# Fitting an antibody to the loops of Shufflon protein B

A loop tyrosine is the landmark of this site on Shufflon protein B, from Enterobacteriaceae. It offers a ring to lean on and a hydroxyl for hydrogen bonding, on a surface that also carries acidic residues, arginines and tryptophans.

Target: MATAQATGWRFPGATATCPTGKRVTGGGGICTSRTGYIWLTRSFPSANNSWSAACDTTEDQNGSITVYAICQ

Starting antibody Fv: VH: EVQLVQSGAEVKKPGSSVKVSCKASGGSFSRLSSSWVRQAPGQGLEWMGVIYPLTGITNYAQKFQGRVTITADESTSTAYMELSSLRSEDTAVYYCARRGRVPGTRRYAGYWGQGTLVTVSS VL: NFMLTQPHSVSESPGKTVTISCTRSSGSFGGKNVQWYQQRPGSAPTTVIYDGSNRLSGVPDRFSGSIDSSSNSASLTISGLKTEDEADYYCQSFDSDLEAYVFGGGTKLTVL

Here is the predicted structure of the unmutated complex.
Amino acid sequence: MATAQATGWRFPGATATCPTGKRVTGGGGICTSRTGYIWLTRSFPSANNSWSAACDTTEDQNGSITVYAICQ
Amino acid sequence: EVQLVQSGAEVKKPGSSVKVSCKASGGSFSRLSSSWVRQAPGQGLEWMGVIYPLTGITNYAQKFQGRVTITADESTSTAYMELSSLRSEDTAVYYCARRGRVPGTRRYAGYWGQGTLVTVSS
Amino acid sequence: NFMLTQPHSVSESPGKTVTISCTRSSGSFGGKNVQWYQQRPGSAPTTVIYDGSNRLSGVPDRFSGSIDSSSNSASLTISGLKTEDEADYYCQSFDSDLEAYVFGGGTKLTVL
């Protein structure tokens, strides 16, 4: 399993990429903020070996995302 | 589109409290924040605090910590701001401002109520 | 932990262009962390620019917002100035350390 993390204003997003020679078979993301006003808005395979996801805080704040790619 | 209607003007004595209401329509009440901003006569805008109604989380400007309480009632789509231990310096127009979805977009901006004049005098 | 500084007043003739500055005392605006409000005498503020450069619905395209990271300032520019543009203008940003909104002191725009 590969992971990626990001913090960003309003719309944190990240891409997790599988190790060389492996391909993505699934994935997901988790969004966090201090207020709880943050929602996962995109989660998808962005390449044969990568999973991308993004959050929307809907508020003026920073949020964080961790993206997971299931590799095989 | 978000519309905000505030309660009417009030005249208060020093040492008392005031509670101003802000009724929202045209949007999600609980999933978007409400802020309170005041403006003393001839002065600029001063942020007081915010509530996130779904979680009940509040945050207050340090200047007002201990004197301000912001609450929300989802059943009536109404936010409230209560300011205690009033002084003459608290004479101001009190505005509610809410996050609202900008029509035709997935973006959010602030929308303002009409303001409530609170006069503190002996 | 920052302040926003605006000029106290600006003036310009009808048809000309005016720029109102908003300078952050520390840190960065971060590209989108600026809002602009217009307040006419006796009225509530109304949003003109949000997220740095987006106009709210109904705001004429002669209003524009920008952020200059090299000088740590944001600007509201009004071209084709009209007498109806006379108002107070406030910038606002979010302080993520305090989780609080910060307003500039306001700028009185006079159209002569």

All structures and binding effects here come from computational prediction, with none measured at the bench. H: and L: mark the binder's heavy and light chains, each numbered sequentially, and unprefixed residues belong to the target.

At the start, CDR-H2 covers Thr35 and Tyr37, CDR-H3 meets Thr58, Glu59 and Asp60, and the light chain reaches Trp9, Arg10, Arg34 and Asp60. Each round is compared with the parent, the best design so far.

## Round 1: L:Glu99 to Asp

The L:Glu99 to Asp variant is predicted to bind about as well as the parent, which stays. The shorter CDR-L3 acid keeps the packing and salt bridge with Arg34, so either length seems to serve.

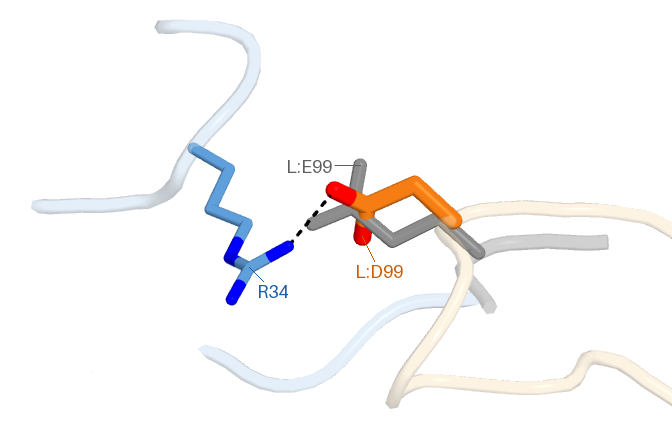
L:Glu99 to Asp beside Arg34, with the old side chain gray, the new one orange and the target blue. Only one of the repeated predictions is pictured each time, with dashes for its possible hydrogen bonds; some don't hold up in repeat predictions, and the text doesn't count them.

## Round 2: H:Arg99 to Tyr, L:Phe94 to Asn

H:Arg99 to Tyr with L:Phe94 to Asn probably makes no difference to modelled binding, and is not kept. In CDR-H3, tyrosine gives up arginine's salt bridges with Glu59 and Asp60. In CDR-L3, asparagine leaves Trp9 and Gln61 but bonds to the Asp60 backbone. The pose shifts, bringing H:Arg101 to Thr58 and H:Pro103 to Trp39, which may compensate.

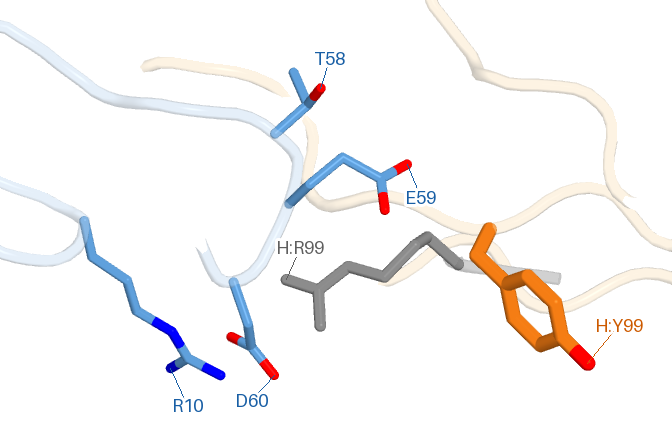
H:Arg99 to Tyr with Arg10, Thr58, Glu59 and Asp60.

## Round 3: H:Leu54 to Ile, H:Gly110 to Trp

After H:Leu54 to Ile and H:Gly110 to Trp, the binder is predicted to hold on more tightly, and both carry forward. Isoleucine in CDR-H2 preserves leucine's packing and backbone hydrogen bond with Tyr37. The CDR-H3 position makes no lasting contact before or after, and L:Phe94 loses Gln61. These contacts do not explain the gain.

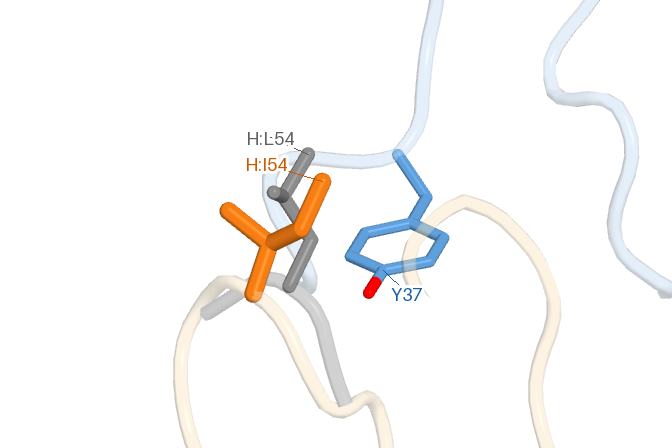
H:Leu54 to Ile beside Tyr37.

## Round 4: H:Arg99 to His, L:Asn33 to Phe

H:Arg99 to His with L:Asn33 to Phe appears detrimental to predicted binding. Histidine, shorter and mostly neutral, hydrogen-bonds to Glu59 but loses the salt bridges. Phenylalanine in CDR-L1 only grazes Trp9, where asparagine packed. Either could be responsible, and both are dropped.

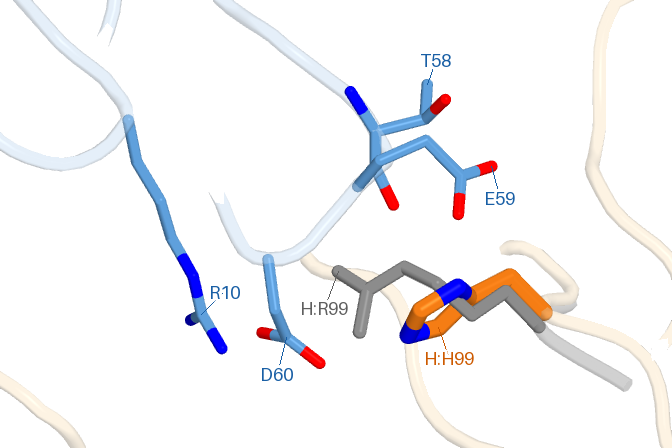
H:Arg99 to His with Arg10, Thr58, Glu59 and Asp60.

## Round 5: H:Ser30 to Asn, H:Ile54 to Asn

For H:Ser30 to Asn with H:Ile54 to Asn, the computed verdict is neutral, so the parent stands. Both positions lose their backbone hydrogen bonds to Tyr37. H:Asn54 still rests against that residue and bonds to the Thr35 backbone, while L:Lys32 gains Trp9 and Phe11, perhaps evening the exchange.

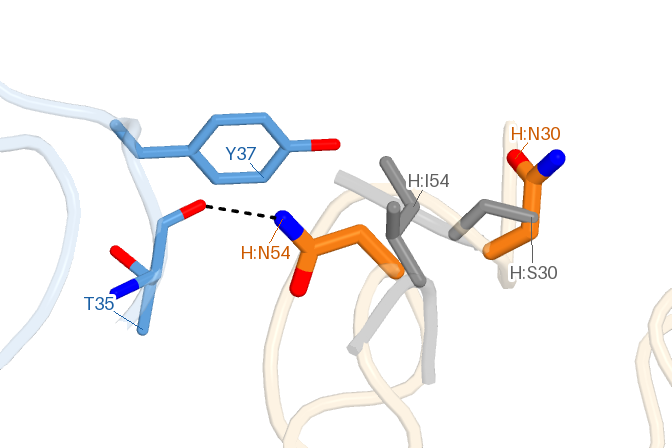
H:Ile54 to Asn and H:Ser30 to Asn near Thr35 and Tyr37, with the old binder laid onto the new pose.

## Round 6: H:Tyr52 to Gln, L:Asn33 to Ile

With H:Tyr52 to Gln and L:Asn33 to Ile, the variant is a worse predicted binder and is set aside. Glutamine in CDR-H2 hydrogen-bonds to Glu59 but lacks the ring's contact with Thr35, and the backbone bonds from H:Ser30 and H:Ile54 to Tyr37 disappear. Isoleucine still meets Trp9, so the visible losses are in the heavy chain.

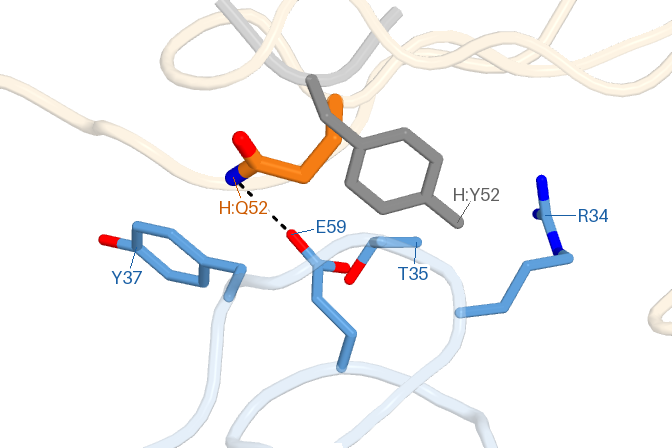
H:Tyr52 to Gln with Arg34, Thr35, Tyr37 and Glu59.

## Round 7: H:Arg99 to Lys, H:Tyr108 to Asn

H:Arg99 to Lys with H:Tyr108 to Asn, both in CDR-H3, probably impairs modelled binding and is discarded. Lysine pairs only with Asp60, whereas arginine's broad guanidinium also engaged Glu59 and the Thr58 backbone. Asparagine scarcely reaches Thr58, where tyrosine packed. Charge alone may be insufficient, though the substitutions cannot be separated.

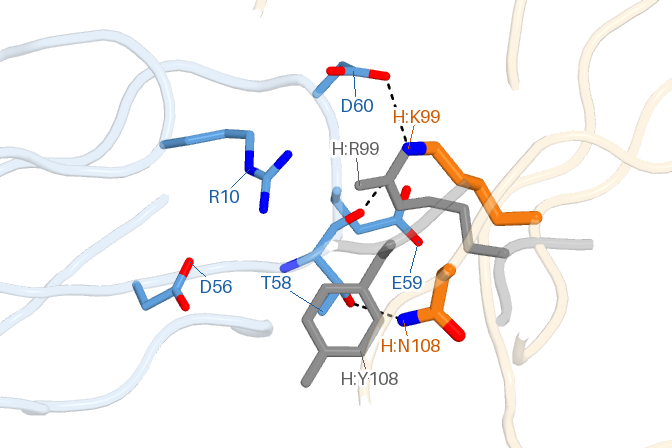
H:Arg99 to Lys and H:Tyr108 to Asn with Arg10, Thr58, Glu59 and Asp60.

## Round 8: H:Ser30 to Asp, H:Tyr52 to Lys

After H:Ser30 to Asp and H:Tyr52 to Lys, the predicted grip is far looser, and the parent remains. Aspartate in CDR-H1 loses Tyr37, and lysine merely brushes Glu59 and Asp60. H:Ile54 and H:Thr55 lose hydrogen bonds too, suggesting that the hold on the whole tyrosine loop suffers.

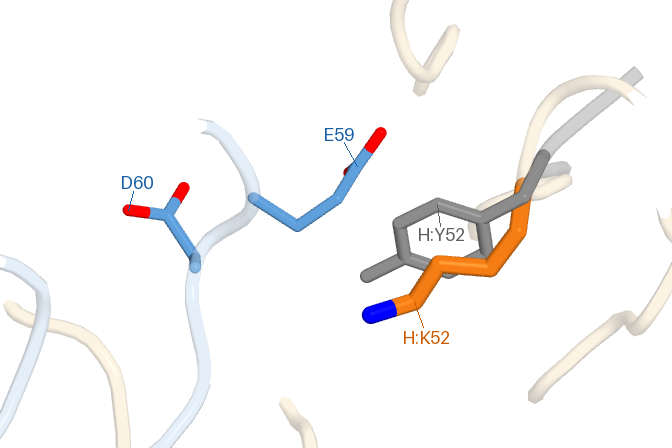
H:Tyr52 to Lys near Glu59 and Asp60, with the old binder laid onto the new pose.

## Round 9: H:Pro53 to Leu, H:Tyr108 to Asn

H:Pro53 to Leu with H:Tyr108 to Asn looks harmful to computed binding, and neither is kept. Proline only skimmed Tyr37, yet its neighbours now lose contacts there, so its rigid ring may shape CDR-H2. Asparagine again gives up the packing against Thr58.

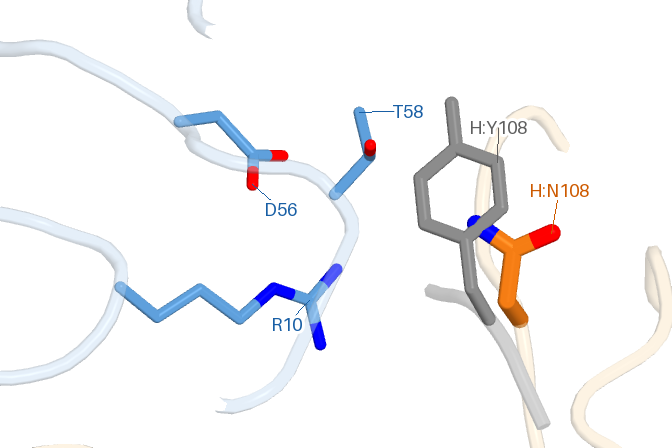
H:Tyr108 to Asn with Arg10, Asp56 and Thr58.

## Round 10: H:Arg99 to Gln, L:Asp51 to Asn

For H:Arg99 to Gln with L:Asp51 to Asn, the predicted verdict is a large loss, and the pair is dropped. Glutamine hydrogen-bonds to Asp60, and asparagine in CDR-L2 to Arg10, where their predecessors made salt bridges. Neutral amides may be poor replacements for complementary charges.

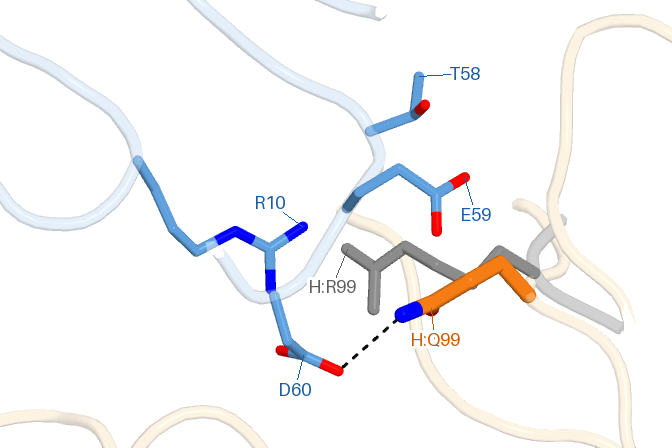
H:Arg99 to Gln with Arg10, Thr58, Glu59 and Asp60.

## Round 11: H:Thr55 to Ile

The H:Thr55 to Ile variant is expected to bind about as well as the parent, which is retained. Lacking a hydroxyl, this CDR-H2 residue trades its bond to the Thr35 backbone for packing. Tyr37 loses H:Ser30 and H:Ile54 but gains H:Arg31 and the H:Pro53 backbone, so it can apparently be held in more than one way.

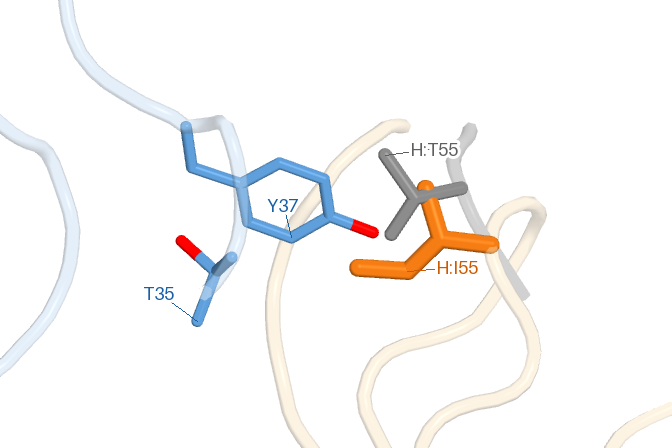
H:Thr55 to Ile beside Thr35 and Tyr37.

## Round 12: H:Tyr52 to Arg

H:Tyr52 to Arg probably weakens modelled binding and is not adopted. Arginine bonds to the Asp60 backbone but abandons the packing across Thr35, Tyr37 and Glu59, and nearby backbone bonds to Tyr37 vanish. Made alone, this substitution suggests that a flat ring spanning both target loops suits the position.

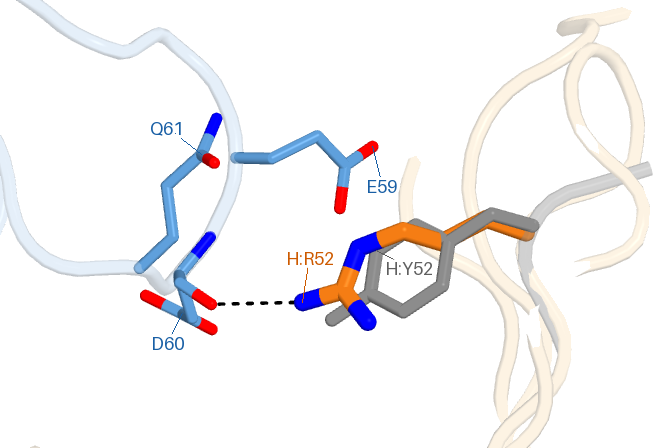
H:Tyr52 to Arg near Glu59, Asp60 and Gln61, with the old binder laid onto the new pose.

## Round 13: H:Ser30 to Asn

After H:Ser30 to Asn, the binder is predicted to hold on about as tightly, leaving the parent in place. The hydrogen bond to Tyr37 survives, presumably because it uses the binder's backbone.

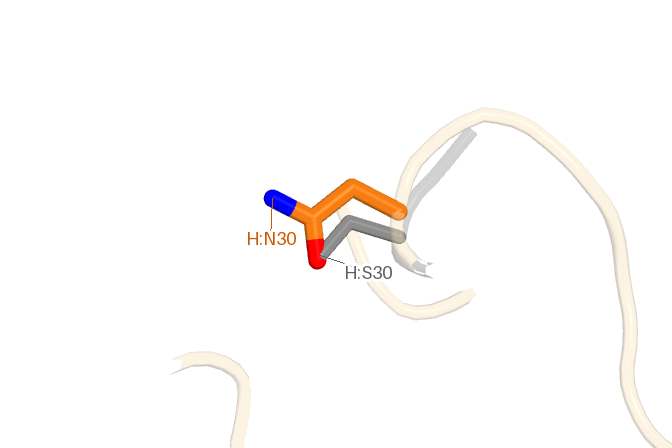
H:Ser30 to Asn, with no target residue close enough to draw.

## Round 14: L:Asn33 to Ser

L:Asn33 to Ser appears beneficial to predicted binding and enters the parent. The smaller side chain gives up Trp9, while H:Tyr108 gains packing against Arg10. Trimming CDR-L1 may let CDR-H3 settle against the target, consistent with bulkier phenylalanine and isoleucine appearing only in losing pairs.

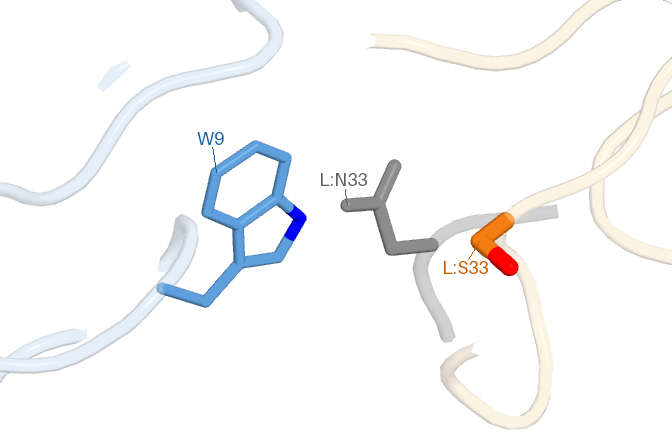
L:Asn33 to Ser near Trp9.

## Round 15: H:Pro53 to Asn

For H:Pro53 to Asn, the computed verdict is a loss, so proline stays. A glancing contact with Tyr37 becomes a backbone hydrogen bond, which does not explain the decline. As with leucine here, lost loop rigidity is a possible cause.

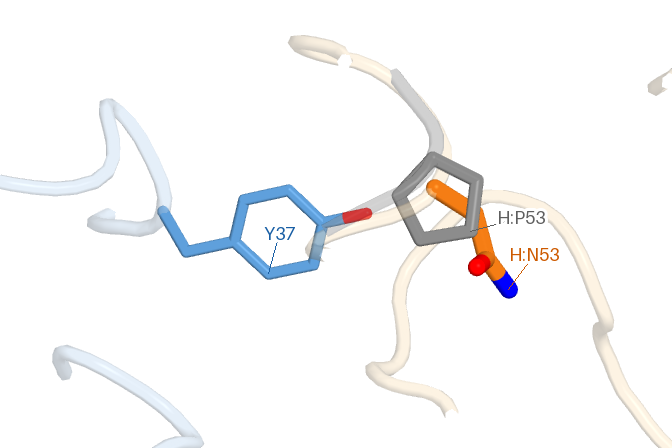
H:Pro53 to Asn beside Tyr37.

## Round 16: H:Leu32 to Phe, H:Arg99 to Ser

With H:Leu32 to Phe and H:Arg99 to Ser, the variant is a far worse predicted binder and is discarded. Phenylalanine in CDR-H1, like leucine, only skirts Tyr37, Thr58 and Glu59. Serine loses the salt bridges and the Thr58 bond, plausibly the larger cost, with no new contacts in return.

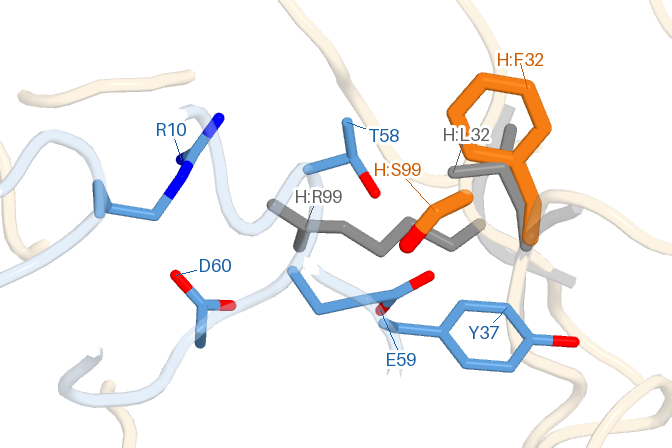
H:Arg99 to Ser and H:Leu32 to Phe with Tyr37, Thr58, Glu59 and Asp60.

## Round 17: H:Arg31 to Met, H:Thr55 to Glu

H:Arg31 to Met with H:Thr55 to Glu is predicted to impair binding severely, and neither is kept. Methionine in CDR-H1 gains a backbone bond to Tyr37 as H:Ser30 loses its own. Glutamate touches Thr35 but loses threonine's hydrogen bond and Tyr37 packing, and H:Tyr108 leaves Arg10. Removing a positive charge near Glu59 may also hurt.

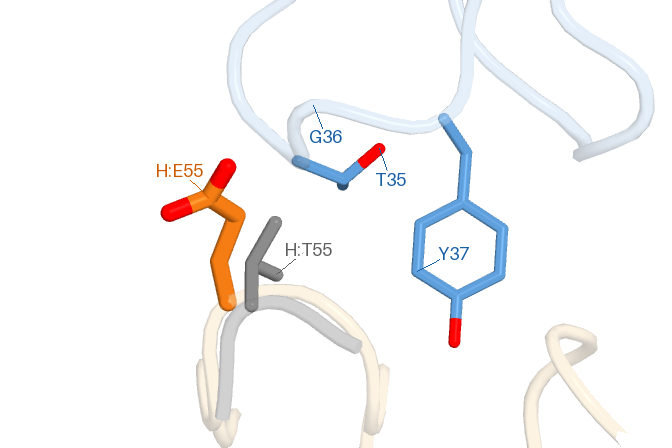
H:Thr55 to Glu with Thr35, Gly36 and Tyr37.

## Round 18: H:Leu32 to Asn, L:Asn54 to Tyr

After H:Leu32 to Asn and L:Asn54 to Tyr, the binder is expected to hold on more tightly, and both are kept. Where leucine made only passing contact, asparagine hydrogen-bonds to Glu59 and the Thr58 backbone, although H:Thr55 slips off Tyr37. The CDR-L2 position has no lasting contact either way. The new bonds are a plausible explanation, but neither substitution is tested alone.

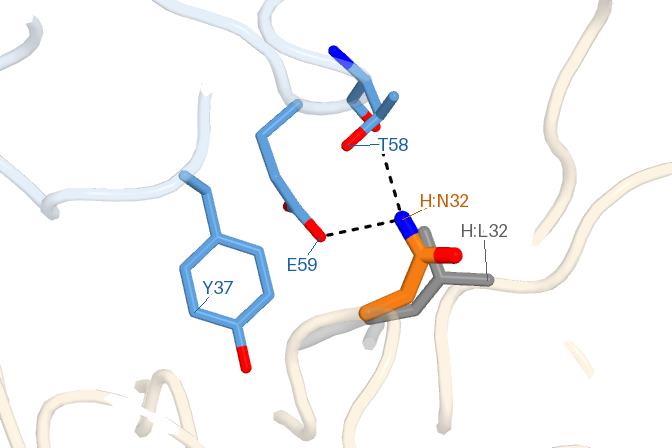
H:Leu32 to Asn with Tyr37, Thr58 and Glu59.

## The resulting design and what the target wants

The best design carries H:Leu32 to Asn, H:Leu54 to Ile, H:Gly110 to Trp, L:Asn33 to Ser and L:Asn54 to Tyr. It is predicted to bind far better than the start, with moderate confidence in the modelled interface.

Final design: VH: EVQLVQSGAEVKKPGSSVKVSCKASGGSFSRNSSSWVRQAPGQGLEWMGVIYPITGITNYAQKFQGRVTITADESTSTAYMELSSLRSEDTAVYYCARRGRVPGTRRYAWYWGQGTLVTVSS VL: NFMLTQPHSVSESPGKTVTISCTRSSGSFGGKSVQWYQQRPGSAPTTVIYDGSYRLSGVPDRFSGSIDSSSNSASLTISGLKTEDEADYYCQSFDSDLEAYVFGGGTKLTVL

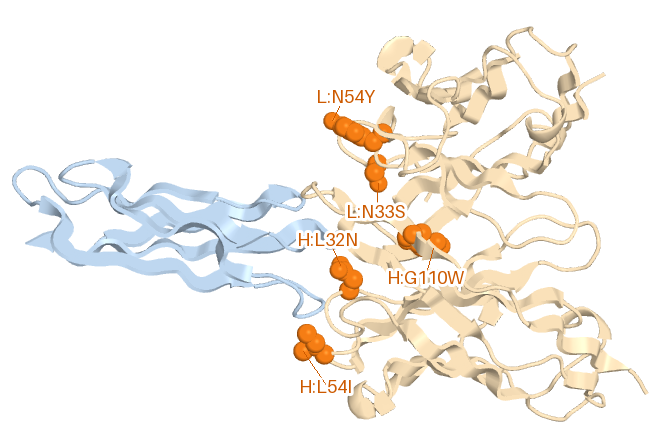
The final complex, target pale blue and binder pale orange, with side chains that differ from the start as orange spheres.

At the acidic loop, the predictions favor positive charge and hydrogen bond donors: H:Arg99 bridging Glu59 and Asp60, supported by H:Asn32, H:Ser33 and L:Tyr101. At Thr35 and Tyr37, they favor aromatic H:Tyr52, rigid H:Pro53, hydrophobic H:Ile54 and an uncharged, branched residue such as H:Thr55. Around the edge, they favor small L:Ser33, with H:Tyr108 against Arg10 and Thr58, and accept either acid facing Arg34.

They disfavor replacing H:Tyr52 with a flexible polar chain or giving up H:Pro53. Paired substitutions also caution against an acid in place of H:Thr55, and against losing H:Arg99, which breaks even only in a shifted pose. A new hydrogen bond looks most promising when it leaves this core intact.